# Fitting a minibinder to D-aminoacyl-tRNA deacylase

An exposed strand edge offers backbone hydrogen bonds, but a binder must displace water to claim them and find room for its side chains alongside. This site on bacterial D-aminoacyl-tRNA deacylase combines such an edge with a patch rich in methionine and leucine, bordered by charged loops. A 94-residue minibinder meets it with its third strand, its second helix and nearby loops.

Target sequence: MVQRVSRARVLVDGEVVGACGPGLLVLLGVMQGDGEAEVRWIADRIAGYRVFADDQGRMNRSALELGREVLVVSQFTLAADGRRGRRPSFDRAAPPQVAEPLYEAVARDLEAQGLAVARGRFGAMMAVELVGDGPATFLLESPSGGSAQG

Starting binder sequence: MSDGELFKDTLFNYLGVTDEDDDIVTVDIDERPDETTIIINFFNLGYRITFKEALFGVLKSSNIVREKLGKPLTFTLYVNYSDPKNLTVRVIIQ

Modelled complex:
């Protein structure tokens, strides 16, 4: 899930562990079977997704073009989410030892593209605070089928 | 109609629920002169409402309400790995 925000931050035990100003909040779910190809695909989409206003108010600019910040938060429930009786085994969340490196790889790929990236704390109980910036709320899913990523 | 009731009505219309569905979602509203606080609890996610539907319902409803009121809305999503079928959201309207 990708949300355009005027600001966002993650708190753990009342302390800020990550924050961004104007930019994107990304809630990222990692599916069993995700790998480097899915990481590159989702990172390229996050960086290049045209959800920011141009000079005429149209959504024609990307986070990368504008140098916007990104806050990446792991949300495994997005990966496990399905209706009763329609849950294929491959749409389950990846186990933490698989999910954490891939979550970090998405954040590192975004940084390597030149974005300022902040992070939540993987596996912690987090309070994710945000102020939304307009109607830009999106779900991006990699093309591998049952994969769901923020 | 209060700011909190506007949010609740917008959310409930989006999700297709009523006050009778209190086993799925509850909304508690605290109206104060300088801010409104709304606590939304989702239960049994994956039954009638998925986690994605609940999350998108809250975020889409906030876009509608912010536009109508011209006021900022601040959200807190409480992420708990040990409790994936429940979601608590706090909304503050100032």

All structures and binding outcomes here are computed rather than measured, so they may be mistaken.

At the start, binder residues Phe75, Leu77 and Val79 pair their backbones with target Leu130, Val128 and Met126, while the binder's helix gathers Leu55, Phe56 and Leu59 around target Met1. Each variant is made from, and compared with, the best design so far, called the current lead. Residues belong to the binder unless marked as the target's.

## F75V

Problem: Does F75V raise, lower or preserve predicted binding?

Solution: It raises it. Like Phe75, Val75 makes a backbone hydrogen bond with target Leu130 and rests against it. Nearby, Leu59 gains contact with target Leu130 as Leu77 loses it, Lys60 settles against target Thr137, and Arg66 bonds to the backbone of target Gly132. Valine suits strands, and its smaller size may let the helix sit closer. F75V is carried forward.

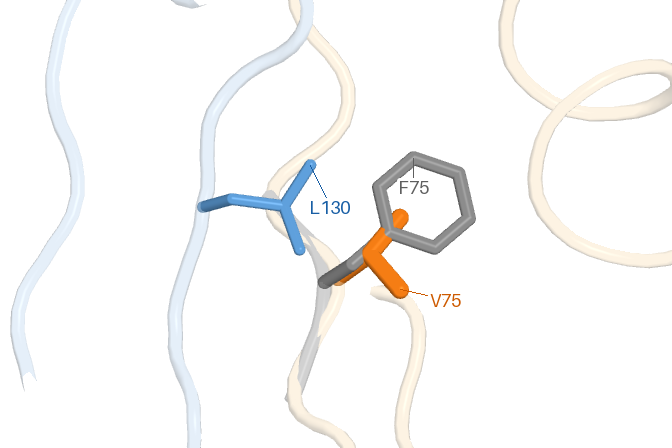
F75V beside target Leu130, with the old side chain gray, the new one orange and the target blue. Only one of the repeated predictions is pictured each time, with dashes for its possible hydrogen bonds; a bond that most other predictions lack is treated as absent in the text.

## V79M

Problem: Is the V79M variant predicted to bind worse than the current lead?

Solution: No, they are comparable. Met79 keeps the strand's backbone bond to target Met126, but its longer side chain lies against target Leu27 instead of Met126. Trading one nonpolar contact for another appears to be an even exchange, and Val79 stays.

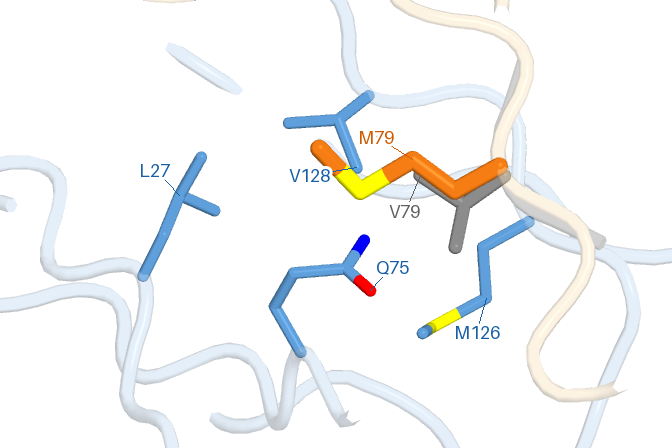
V79M with target Leu27, Gln75, Met126 and Val128.

## R48Q and K52R

Problem: After R48Q and K52R, how well is the binder expected to bind?

Solution: Probably about as well as before. The backbone bond from loop position 48 shifts from target Arg83 to Arg84. On the helix, Arg52 retains contact with target Leu139, adding a bond to the backbone of target Leu78 and a salt bridge with target Glu141. Glu53 loses its bridge to target Arg83, perhaps offsetting those gains. Neither mutation is kept.

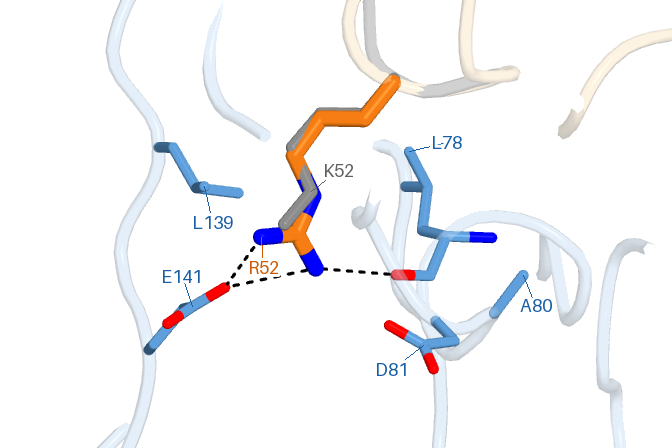
K52R with target Leu78, Asp81, Leu139 and Glu141.

## R66L

Problem: Is R66L predicted to raise, lower or preserve binding?

Solution: It preserves it. On the helix, Arg66 bonds to the backbone of target Gly132 and leans on target Asp133, whereas Leu66 only grazes target Gly132 and Gly134. The arginine's contacts may be worth little because water competes for them. The current lead stands.

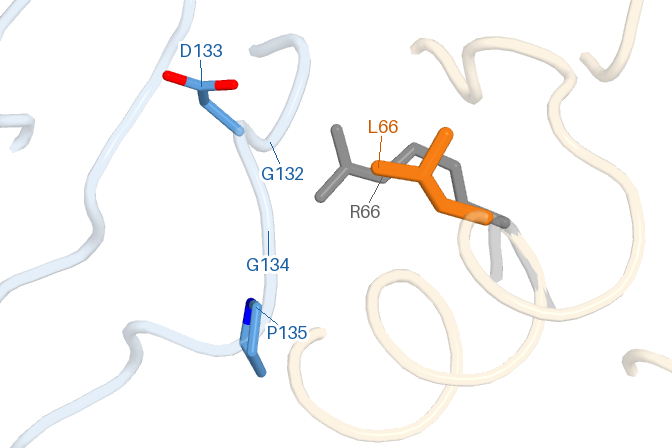
R66L beside the target loop from Gly132 to Pro135.

## E53Q

Problem: Is the E53Q variant a worse binder in the predictions?

Solution: No, the two are similar. Removing this helix residue's charge ends its salt bridge with target Arg83, and Gln53 finds no lasting partner. Arg66 also loses its bond to target Gly132. The bridge seems dispensable, but the mutation is not adopted.

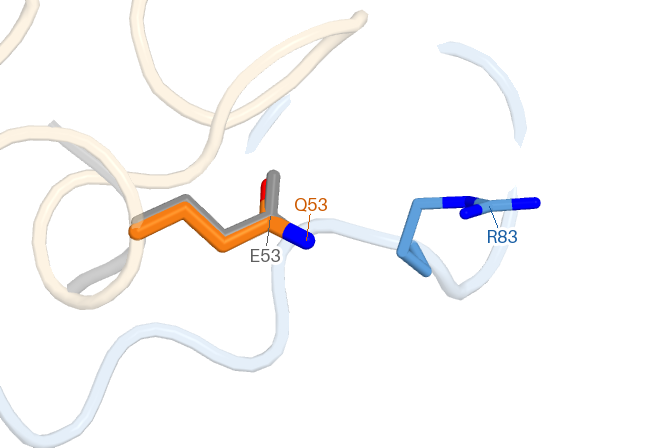
E53Q with target Arg83.

## K52L and R66M

Problem: With K52L and R66M, how strong is the modelled binding?

Solution: Probably much as before. Leu52 keeps contact with target Leu139 and adds target Leu78. Met66 touches target Gly132 without arginine's hydrogen bond. Elsewhere, Glu53 lets go of target Arg83, and Lys60 of target Thr137. Added nonpolar contact may balance the lost polar bonds, and the current lead is unchanged.

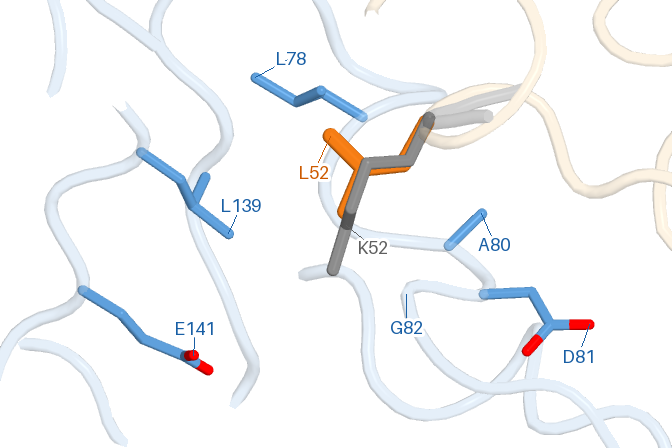
K52L with target Leu78, Asp81, Leu139 and Glu141.

## L59V and Y78F

Problem: Do L59V and Y78F together raise, lower or preserve predicted binding?

Solution: They preserve it. The shorter Val59 still meets target Met1 and Thr137, but exchanges target Leu130 for Gln3. Phe78 lies against target Ala127 as tyrosine does, suggesting that the hydroxyl matters little. Leu55 gains target Leu78, while Lys60 and Arg66 lose their bonds to the target backbone. The pair is set aside.

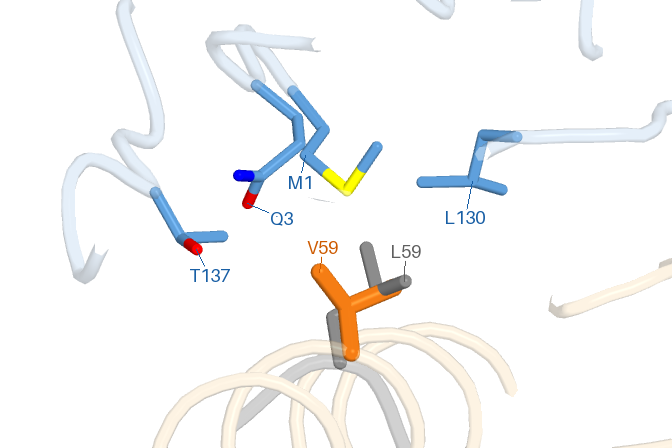
L59V with target Met1, Gln3, Leu130 and Thr137.

## I49Y

Problem: Is the I49Y variant expected to bind less well than the current lead?

Solution: No, about equally well. In its loop, Ile49 merely brushes target Arg83, and Tyr49 makes no persistent contact. The aromatic ring apparently has no target surface to cover, so Ile49 remains.

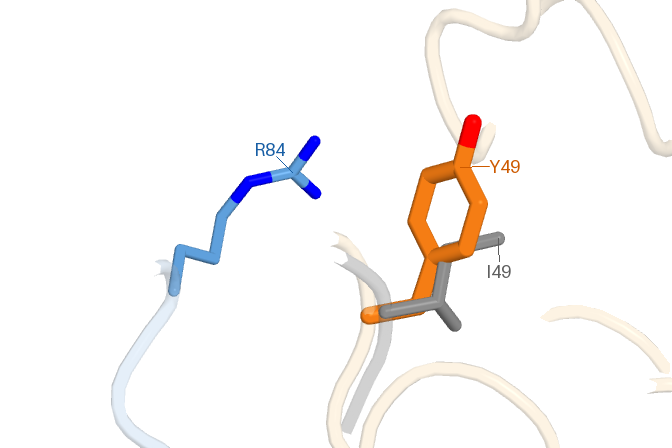
I49Y with target Arg84.

## V75R

Problem: After V75R, how well is the binder predicted to bind?

Solution: Probably less well than before. Arg75 maintains the backbone bond and contact with target Leu130. However, Leu59 loses that residue as Leu77 regains it, and Glu53 loses its bridge to target Arg83. The leucines behave as they do with Phe75, suggesting that bulk here crowds the helix. Placing a charge among nonpolar groups may cost more still. Val75 stays.

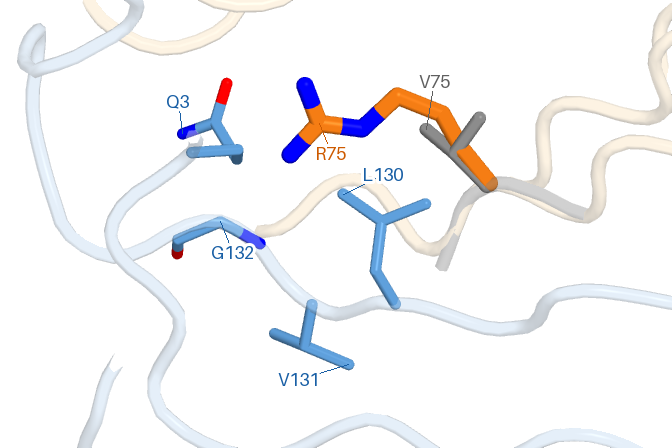
V75R with target Gln3, Leu130, Val131 and Gly132.

## R48T and N80D

Problem: Do R48T and N80D raise, lower or preserve computed affinity?

Solution: They preserve it. Thr48 makes its backbone bond to target Arg84 instead of Arg83, and Asp80 sits against target Met125 like the similarly shaped asparagine. Lys52 shifts from target Leu139 to Leu78, and Glu53 loses its salt bridge. These loops seem to tolerate the combined change in charge, but neither mutation is retained.

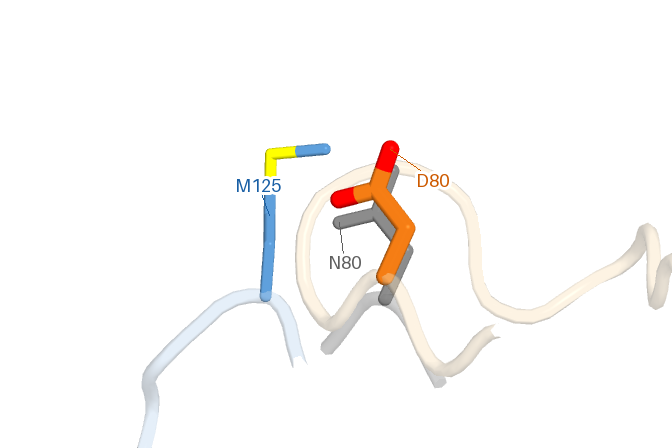
N80D with target Met125.

## N80Y

Problem: Is predicted binding worse for the N80Y variant?

Solution: No, it is comparable. Tyr80 touches target Met125 as Asn80 does, while Arg66 loses its bond to target Gly132. Amide, acid and aromatic side chains all make this contact, which suggests an undemanding position. The current lead keeps Asn80.

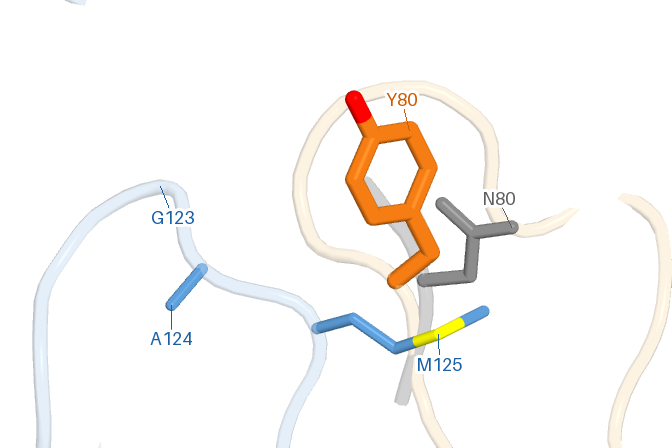
N80Y with target Gly123, Ala124 and Met125.

## K60L and P84L

Problem: After K60L and P84L, what binding is expected?

Solution: Probably about the same. Leucine cannot reproduce Lys60's hydrogen bond to the backbone of target Thr137 and has no stable contact. In the loop, Leu84 meets target Thr77 as proline does. Phe51 loses target Leu78 as Lys52 gains it, and Phe56 loses target Leu139. Neither leucine finds a new partner, and neither is kept.

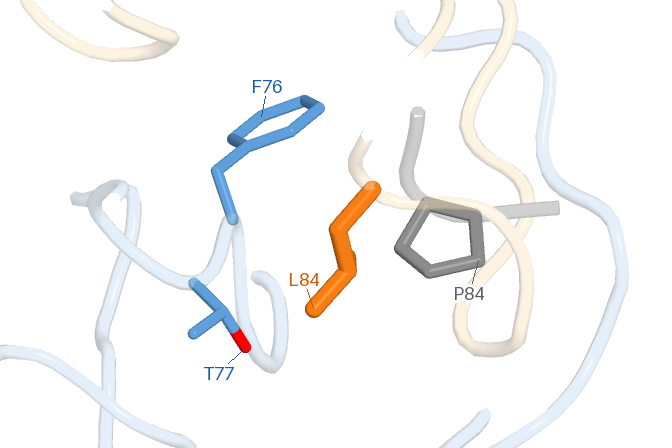
P84L with target Phe76 and Thr77.

## F56M and Y81P

Problem: Do F56M and Y81P raise, lower or preserve modelled binding?

Solution: They raise it. Met56 keeps the helix's contacts with target Met1, Thr137 and Leu139, giving up target Phe138. Where Tyr81 touches target Phe76 and Gly123, Pro81 lies along target Gly123, Ala124 and Met125. Leu55 also gains target Leu78. Flexible methionine may fit the patch more easily, and proline may stiffen the loop leaving the strand, but their contributions cannot be separated. Both join F75V in the current lead.

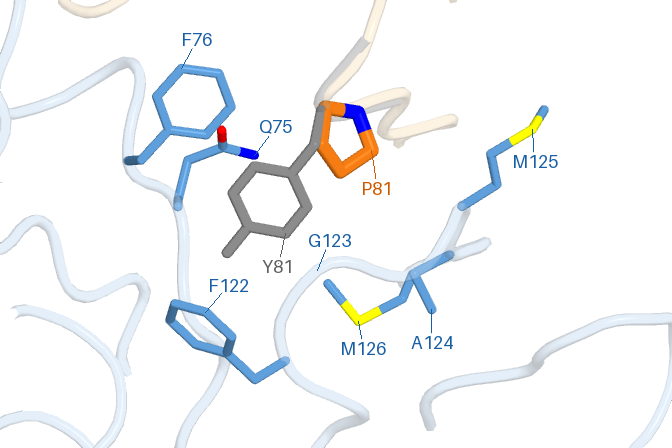
Y81P with target Phe76, Gly123, Ala124 and Met125.

## T50Q and R66Q

Problem: Is the variant with T50Q and R66Q predicted to bind worse?

Solution: No, they are on a par. Thr50 scarcely reaches target Asp81 from its loop, and Gln50 has no consistent partner. Gln66 keeps the bond to the backbone of target Gly132 but, being neutral, loses the salt bridge that Arg66 now makes with target Asp133. Charge here again looks optional. The current lead stands.

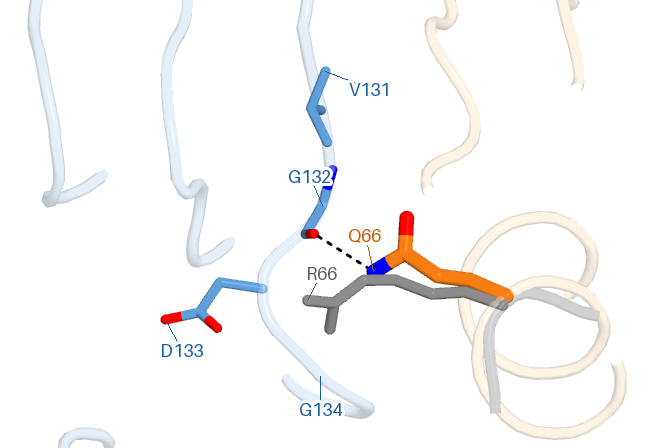
R66Q beside target Val131, Gly132, Asp133 and Gly134.

## T74I

Problem: After T74I, how well does the binder bind in the predictions?

Solution: Probably as well as before. Both side chains rest on target Glu129 and Val131, though Leu55 loses target Leu78 in the variant. Threonine and isoleucine both branch close to the backbone, so they may serve the strand equally. Thr74 stays.

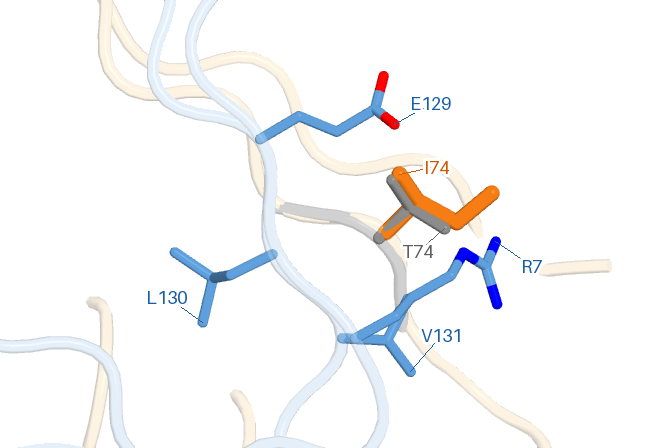
T74I with target Arg7, Glu129, Leu130 and Val131.

## P81W

Problem: Does P81W raise, lower or preserve predicted affinity?

Solution: It lowers it. Trp81 keeps target Gly123 and reaches target Phe76 and Phe122, but leaves target Ala124 and Met125. The aromatic contacts apparently do not repay the loss of proline's fit or rigidity. Tyr81 likewise reaches toward target Phe76, although tyrosine and proline are never compared alone. Pro81 is retained.

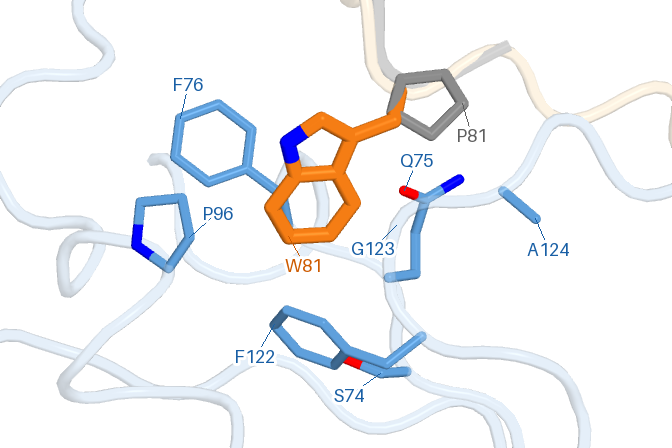
P81W with target Phe76, Phe122, Gly123 and Ala124.

## L59H and Y78Q

Problem: Is the variant with L59H and Y78Q expected to bind worse than the current lead?

Solution: Yes, worse. His59 has leucine's neighbors, target Met1, Leu130 and Thr137, while Gln78 only skims target Met126 and Ala127 in place of tyrosine's firmer contact with Ala127. Leu55 and Met56 lose target Met1, and Arg66 loses its bridge to target Asp133. A polar ring may disturb the nonpolar cluster, but either mutation could be responsible. Neither is kept.

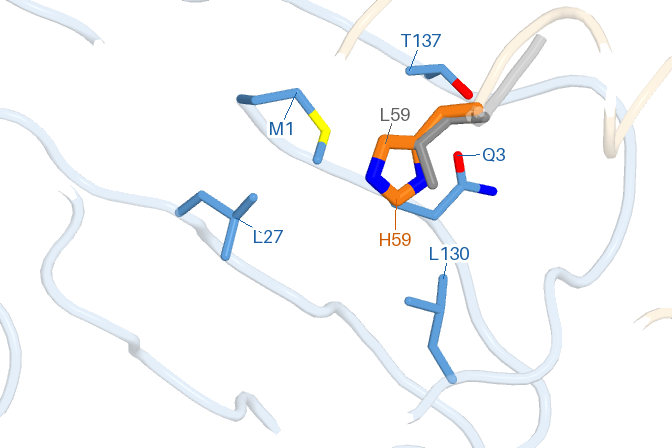
L59H with target Met1, Leu27, Leu130 and Thr137.

## What this target wants from a binder

The best design overall carries F56M, F75V and Y81P, and its predicted binding is far better than that of the start.

Final binder sequence: MSDGELFKDTLFNYLGVTDEDDDIVTVDIDERPDETTIIINFFNLGYRITFKEALMGVLKSSNIVREKLGKPLTVTLYVNPSDPKNLTVRVIIQ

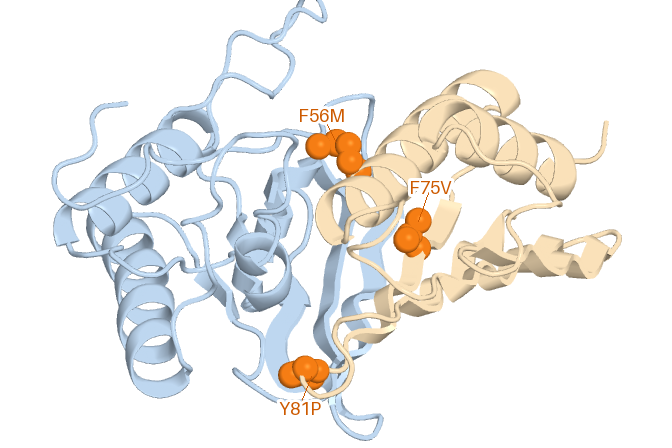
The whole final complex, with the target pale blue, the binder pale orange and the side chains that differ from the start as orange spheres.

The predictions favor a binder strand whose positions 75, 77 and 79 pair with the backbone of target Leu130, Val128 and Met126. Compact valine is preferred at 75, while 79 accepts valine or methionine. Just beyond the strand, proline at 81 follows the target loop from Gly123 to Met125.

On the helix, the favored design places nonpolar side chains at 55, 56 and 59 around target Met1, with the benefit of Met56 seen only alongside Pro81. Phe51 against target Gln75 and Thr77, and Asn63 bonded to target Gln3 and Thr137, flank this cluster, though neither is varied. The substitutions tried at 48, 49, 50, 52, 53, 60, 66, 74, 80 and 84 change predicted binding little, even when salt bridges disappear.

The predictions argue against bulky or positively charged residues at 75, tryptophan at 81, and polar replacements at 59 and 78 together.